# Designing a minibinder for a bacterial four helix bundle protein

The target is a four helix bundle protein from bacteria: MKNFRTYQLAISFNREAAKLKLPAYLKDQLQRAAASIALNLAEGAGRFGRKDQRRFFNIALASLRECQAVLDLHSVENSPLKELADTLGAHLYKLMQAC

The starting binder is: SRERLRRALRELERDAERLVEALARAEAEDFQRLAREVRRFLEDAFELMASNEEAGDTVERLASRVMEALEKADERVRS

Modelled complex:
């Protein structure tokens, strides 16, 4: 299954993001953006047109970049989560290129 | 409470099982509708996990099962 890794990474990222201790407004922003990654992956999977599918996967990537911005505002102690975000980004990029 | 969380998790698990079975039988005309149902399922699951850290193992397991089923259905209906 060619997208399996991307879905697993998005779910794992969501779970790890939920554990992160942040000020409430940053935590809420992070959790909404992290959920958006998986939600848009699911929406894109439901589209038959490759351009339409790519649009949703691009929204997922943009949501990941929002997560990375929140993590950059936090201390460097979050390196493992930042590494997970980088790995997910590489997989999302490859997924978009295959569309 | 713990009791409300347990009920919510059982309901989420029932929803996941229904979606996995529906996706296993899905045809092309059903697929877009089922993908939207998967989106709603993920919204509920991640909201539950955001409010209840102890739900993480269950949510991760159920979401992974549903997304795997979605991908298998996608591959089947496109081929």
């Amino acid at each position: 299954m060619k997208n399996f890794r991307t879905y697993q990474l998005a779910i794992s990222f969501n779970r790890e993001a939920a554990k992160l201790k942040l000020p409430a407004y940053l935590k809420d922003q992070l959790q909404r953006a992290a959920a958006s990654i998986a939600l848009n992956l699911a929406e894109g999977a439901g589209r038959f047109g490759r351009k339409d599918q790519r649009r949703f996967f691009n929204i997922a990537l943009a949501s990941l970049r929002e997560c990375q911005a929140v993590l950059d505002l936090h201390s460097v102690e979050n390196s493992p989560l930042k590494e997970l975000a980088d790995t997910l980004g590489a997989h999302l990029y490859k997924l978009m290129q295959a569309c | 409470s713990r009791e409300r969380l347990r009920r919510a998790l059982r309901e989420l698990e029932r929803d996941a099982e229904r979606l996995v079975e529906a996706l296993a039988r899905a045809e092309a005309e059903d697929f877009q509708r089922l993908a939207r149902e998967v989106r709603r399922f993920l919204e509920d699951a991640f909201e539950l996990m955001a409010s209840n850290e102890e739900a993480g193992d269950t949510v991760e397991r159920l979401a992974s099962r549903v997304m795997e089923a979605l991908e298998k259905a996608d591959e089947r209906v496109r081929s």

All structures and binding changes described here are computed predictions, not measurements.

## Around the target's N-terminus, Ala45 and Leu39

Glu71, in the binder's third helix, touches target Met1, Asn3, Phe4 and Tyr7 and hydrogen bonds to the backbone of Lys2, Asn3 and Phe4. After Glu71Arg, how well does the binder bind?

Probably about as well as before, so the starting design remains the running best. Arginine loses those hydrogen bonds and the Met1 contact but still lies against Asn3, Phe4 and Tyr7, which may be enough.

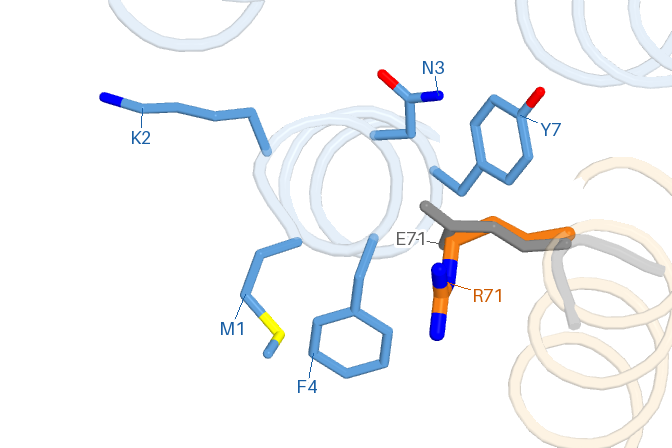
Glu71Arg beside target Met1, Lys2, Asn3, Phe4 and Tyr7, with the old side chain in gray, the new one in orange and target residues in blue. Dashes in these pictures mark polar contacts in a single prediction; only those that persist from model to model count as bonds in the text.

Binder Leu70 rests against target Ala42 and Ala45. Is it true that Leu70Ala changes binding very little?

No, predicted binding deteriorates sharply, and the variant is dropped. Ala70 makes no lasting contact with the target, and binder Phe31 also loses target Ala45. Such small target side chains probably need a large hydrophobic partner to reach them.

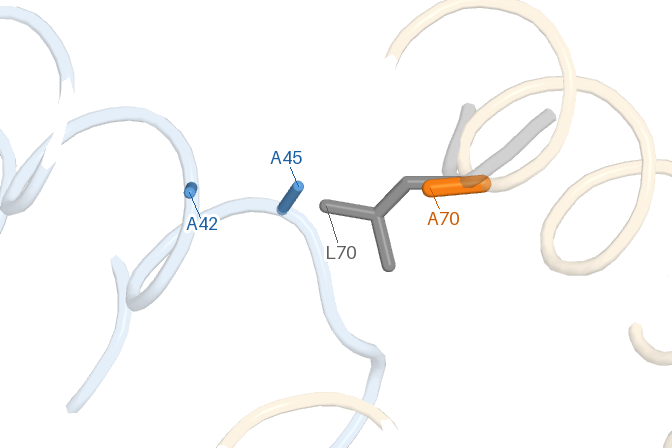
Leu70Ala with target Ala42 and Ala45.

Arg39, in the binder's second helix, leans on target Leu39. What does Arg39Lys do to binding?

Predicted binding is essentially unaltered, and arginine stays. Lysine keeps the Leu39 contact and adds a salt bridge to target Glu43. One long, positive side chain seems able to stand in for another.

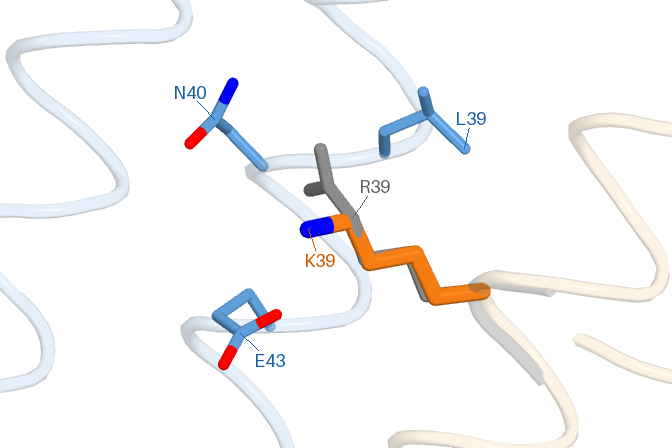
Arg39Lys with target Leu39, Asn40 and Glu43.

If Leu70Asp replaces the binder leucine that covers target Ala42 and Ala45, does binding go down?

Yes, it drops steeply in the model, so leucine is kept. Aspartate finds no stable partner, and binder Phe31 loses target Ala45, Gly46 and Phe48. Like alanine, it probably leaves this nonpolar patch uncovered, and its charge is a poor match too.

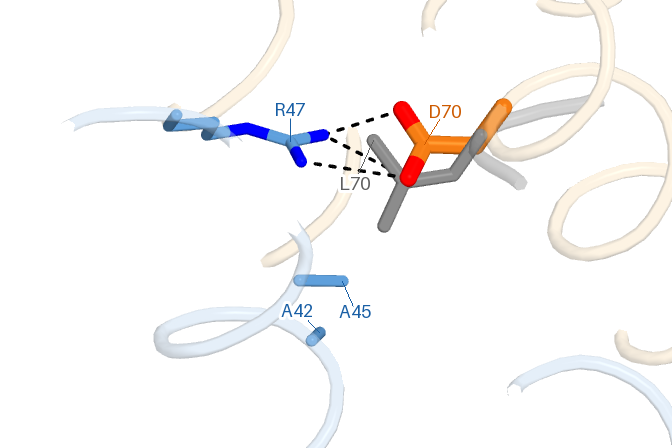
Leu70Asp with target Ala42, Ala45 and Arg47.

Binder Glu68 touches target Met1. Is the Glu68Arg variant going to bind worse?

No, it is predicted to bind about equally, and it is not carried forward. Arginine touches target Phe4 instead of Met1. Tolerance of a reversed charge suggests that charge matters little here.

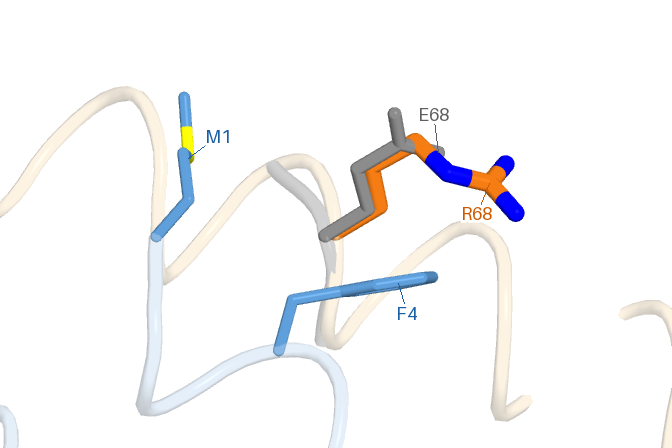
Glu68Arg with target Met1 and Phe4.

Binder Glu43 lies against target Leu39. How well does the binder bind after Glu43Arg?

Probably better than before, and this variant becomes the running best. Arginine touches the same leucine, so the contacts do not explain the gain. Electrostatics might: the target's own Glu43 sits a helical turn from Leu39 and could favor a positive neighbor.

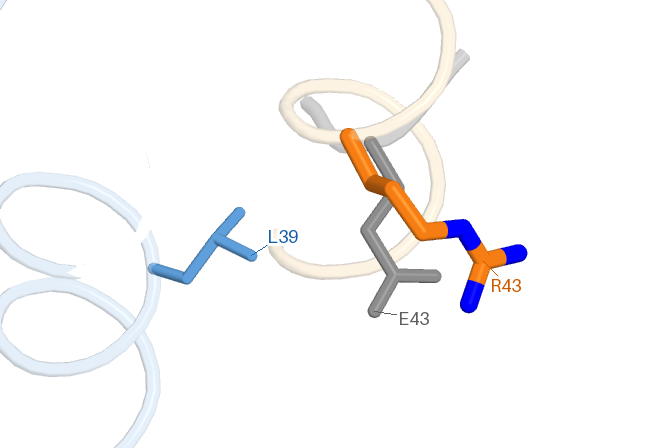
Glu43Arg with target Leu39.

## Along the target's Ile11

Binder Ser64, in the third helix, hydrogen bonds to target Gln8. Is it true that Ser64Phe makes little difference compared with the running best?

No, predicted binding improves, and Phe64 joins Arg43 in the running best. The ring lies across target Gln8 and Ile11, while binder Arg78 gains a hydrogen bond to the backbone of target Phe48. Covering nonpolar surface is likely worth more here than serine's hydrogen bond.

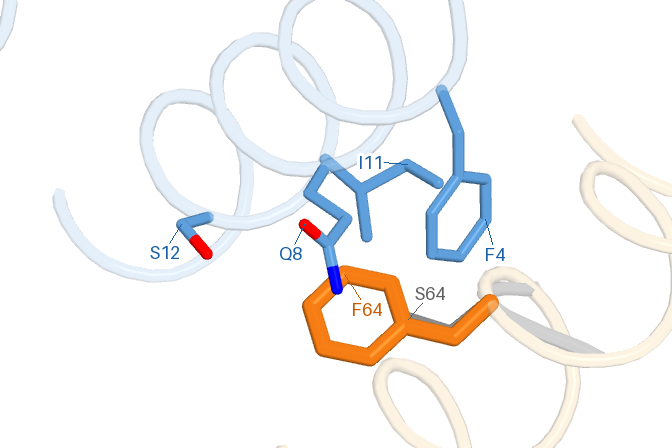
Ser64Phe with target Phe4, Gln8, Ile11 and Ser12.

Binder Met67 nestles among target Tyr7, Ile11 and Ala42. What is the consequence of Met67Gln?

Predicted binding is greatly reduced, and methionine stays. Glutamine keeps Tyr7 and Ala42 but loses Ile11. Binder Ala63 also loses Ile11, and binder Glu60 loses its hydrogen bond to target Ser12. Although similar in length to methionine, glutamine has a polar tip that probably suits this hydrophobic site poorly.

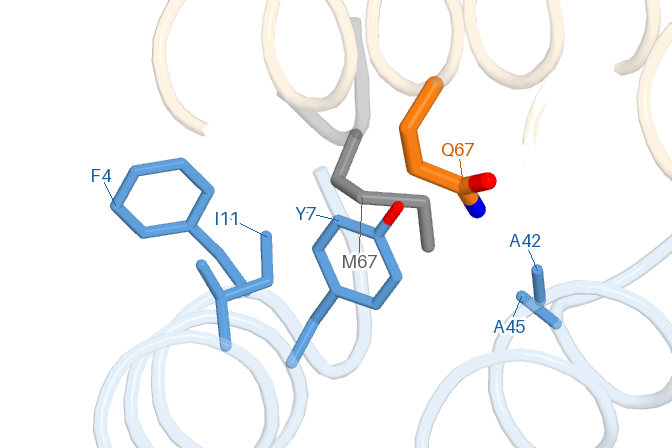
Met67Gln with target Phe4, Tyr7, Ile11, Ala42 and Ala45.

Binder Ala63 also touches target Ile11. Does binding go down with Ala63Ser?

Yes, the model shows a large drop, and the substitution is discarded. Serine still touches Ile11, so the contacts offer no explanation. Its hydroxyl may be costly to bury, and serine also favors a helix less than alanine does.

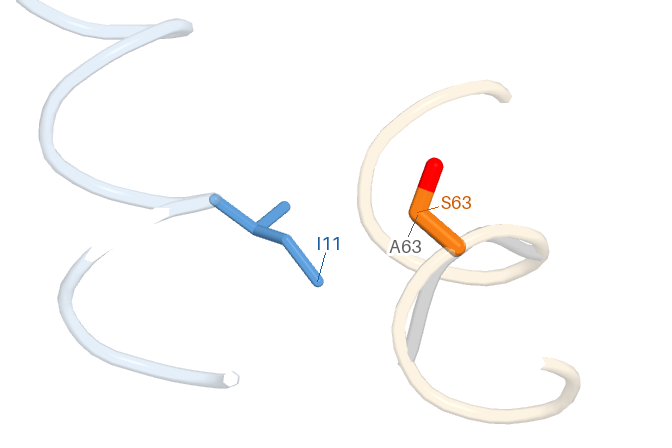
Ala63Ser with target Ile11.

## Around the target's Ala45, Glu43 and Tyr7

Binder Asp74, late in the third helix, only grazes target Ala45. Will Asp74Ala bind worse?

No, about equally well by prediction, and the running best is unchanged. Alanine also just brushes Ala45, while a few hydrogen bonds shift at binder Glu71 and Arg78. This position seems too peripheral to contribute much.

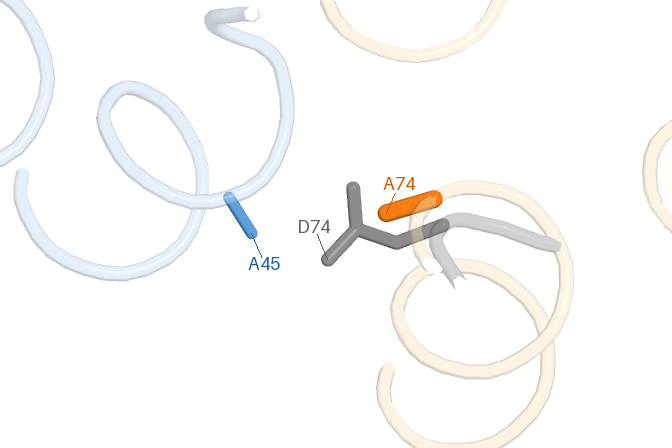
Asp74Ala with target Ala45.

In the running best, binder Arg39 touches target Leu39 and forms a salt bridge with target Glu43. How well does the binder bind after Arg39Met?

Probably far less well, so arginine is retained. Methionine touches Glu43 but cannot form the salt bridge, and it loses Leu39. Since lysine is tolerated in the starting design, the positive charge is likely what this position needs.

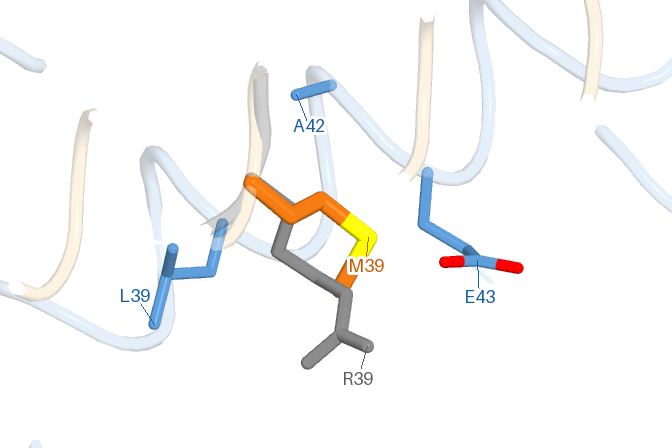
Arg39Met with target Leu39, Ala42 and Glu43.

Binder Glu71 still hydrogen bonds to the target's N-terminal backbone and touches Met1, Asn3, Phe4 and Tyr7. Is it true that Glu71Gln changes binding very little?

No, predicted binding deteriorates, and glutamate stays. Glutamine keeps Asn3 and hydrogen bonds to Tyr7, but gives up Met1, Phe4 and the backbone bonds. Arginine sheds those bonds too without a penalty, so the likelier causes are the lost Phe4 contact or the accompanying loss of the salt bridge from binder Arg39 to target Glu43.

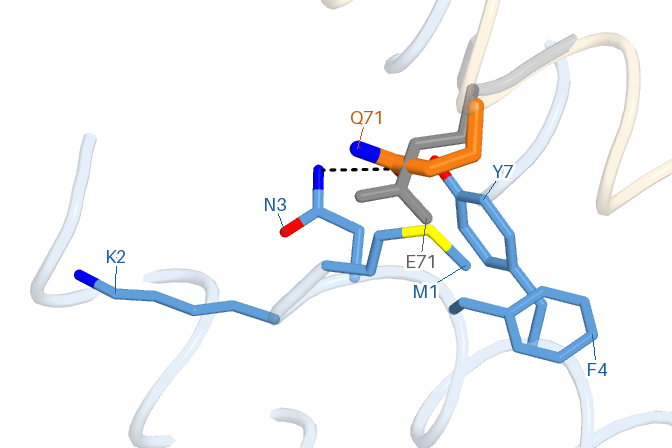
Glu71Gln with target Met1, Lys2, Asn3, Phe4 and Tyr7.

Leu42, in the binder's second helix, now sits against target Ala38. What does Leu42Glu do to binding?

It greatly reduces predicted binding and is not kept. Glutamate hydrogen bonds to target Tyr7, but binder Ala63 and Met67 both lose target Ile11, and binder Glu60 loses its bond to target Ser12. A charge in the hydrophobic center probably disturbs more than the new bond repays.

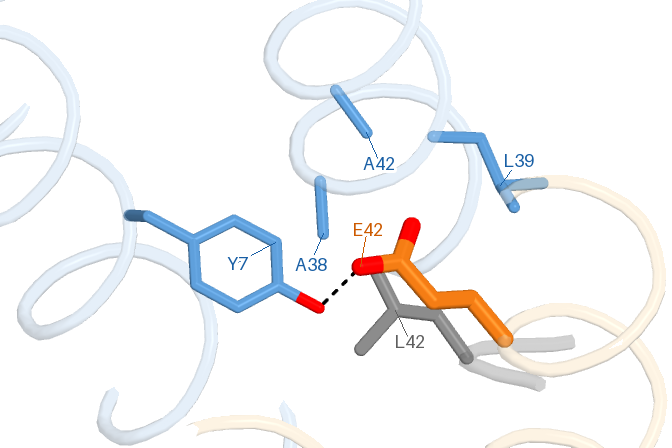
Leu42Glu with target Tyr7, Ala38, Leu39 and Ala42.

## Near the target's Arg15 and Ala38

Gly56, early in the binder's third helix, makes only glancing contact with target Arg15. Does binding go down with Gly56Ala?

No, it holds steady in the model, and the running best keeps glycine. The added methyl group meets Arg15, while binder Phe46 loses target Ile11. There appears to be room for a small side chain, but no net benefit.

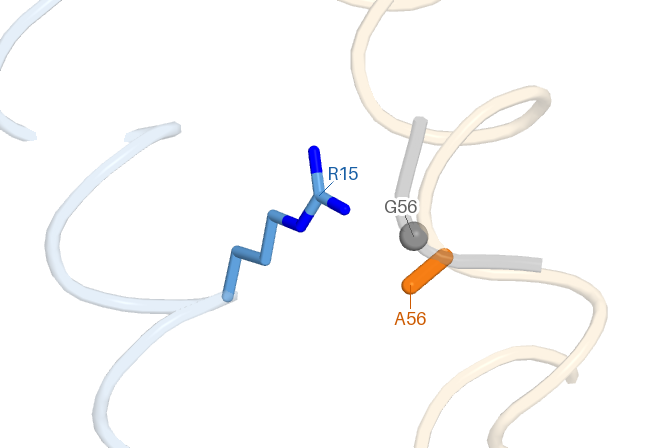
Gly56Ala with target Arg15.

Is Gly56Glu, at that same binder glycine skimming target Arg15, going to bind worse?

Yes, far worse by prediction, so it is set aside. Glutamate forms a salt bridge with Arg15 and touches target Lys19, but binder Phe46 loses target Ile11 and binder Glu60 loses its bond to target Ser12. Arg15 already pairs with binder Asp57 and Glu60, so another bulky acid may crowd them.

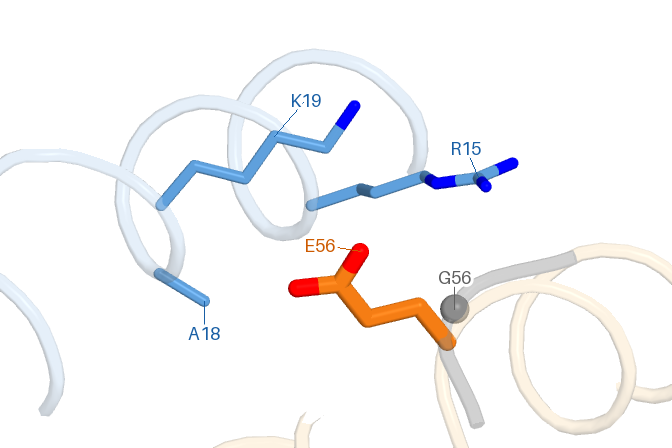
Gly56Glu with target Arg15, Ala18 and Lys19.

Binder Met67 fills the space among target Tyr7, Ile11 and Ala42. How well does the binder bind after Met67Tyr?

Probably far less well, and methionine again stays. Tyrosine keeps those partners and hydrogen bonds to the backbone of target Ala38, but binder Glu71 loses target Tyr7 and binder Arg78 loses its bond to target Phe48. Taken with the glutamine variant, this suggests a site suited to a flexible, nonpolar chain.

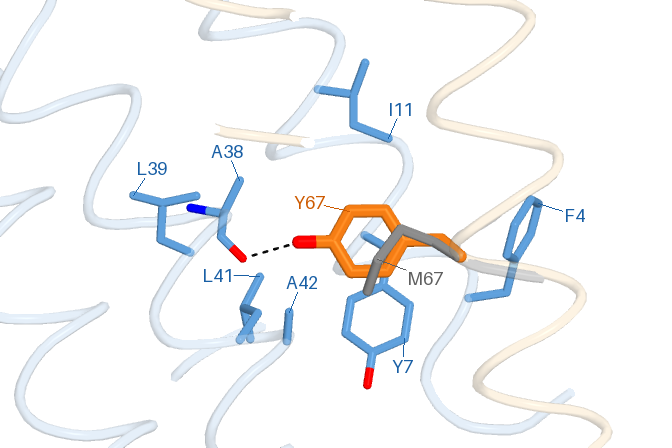
Met67Tyr with target Phe4, Tyr7, Ile11, Ala38, Leu39, Leu41 and Ala42.

## The interface as a whole

The best design overall carries Glu43Arg and Ser64Phe, has a confidently modelled interface and is predicted to bind far better than the start: SRERLRRALRELERDAERLVEALARAEAEDFQRLAREVRRFLRDAFELMASNEEAGDTVERLAFRVMEALEKADERVRS

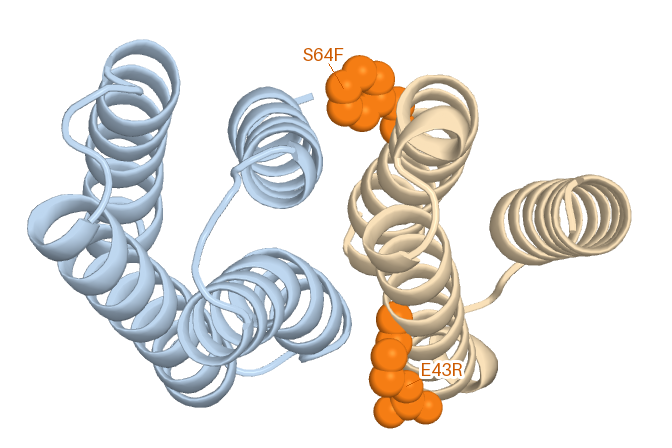
The whole final complex, with the target in pale blue, the binder in pale orange and the side chains that differ from the start as orange spheres.

What does this target want from a binder?

The predictions favor a closely fitted hydrophobic center over target Tyr7, Ile11, Ala38, Ala42 and Ala45. On the binder, that means leucine at 42 and 70, a small nonpolar residue at 63, flexible methionine at 67 and phenylalanine at 64. Binder Phe31 and Phe46 extend this surface, though neither is tested.

Around that center, the predictions favor positive side chains at binder positions 39 and 43, near target Leu39 and Glu43. Position 71 does best with glutamate or arginine, both of which reach target Phe4. Position 56 should stay small, leaving target Arg15 to binder Asp57 and Glu60, while 68 and 74 appear tolerant.

The changes to avoid, according to the model, are polar or charged groups in the center, a shorter side chain at 70, a bulky ring at 67 and loss of the charge at 39. A new hydrogen bond or salt bridge is not enough when it disturbs the packing around it.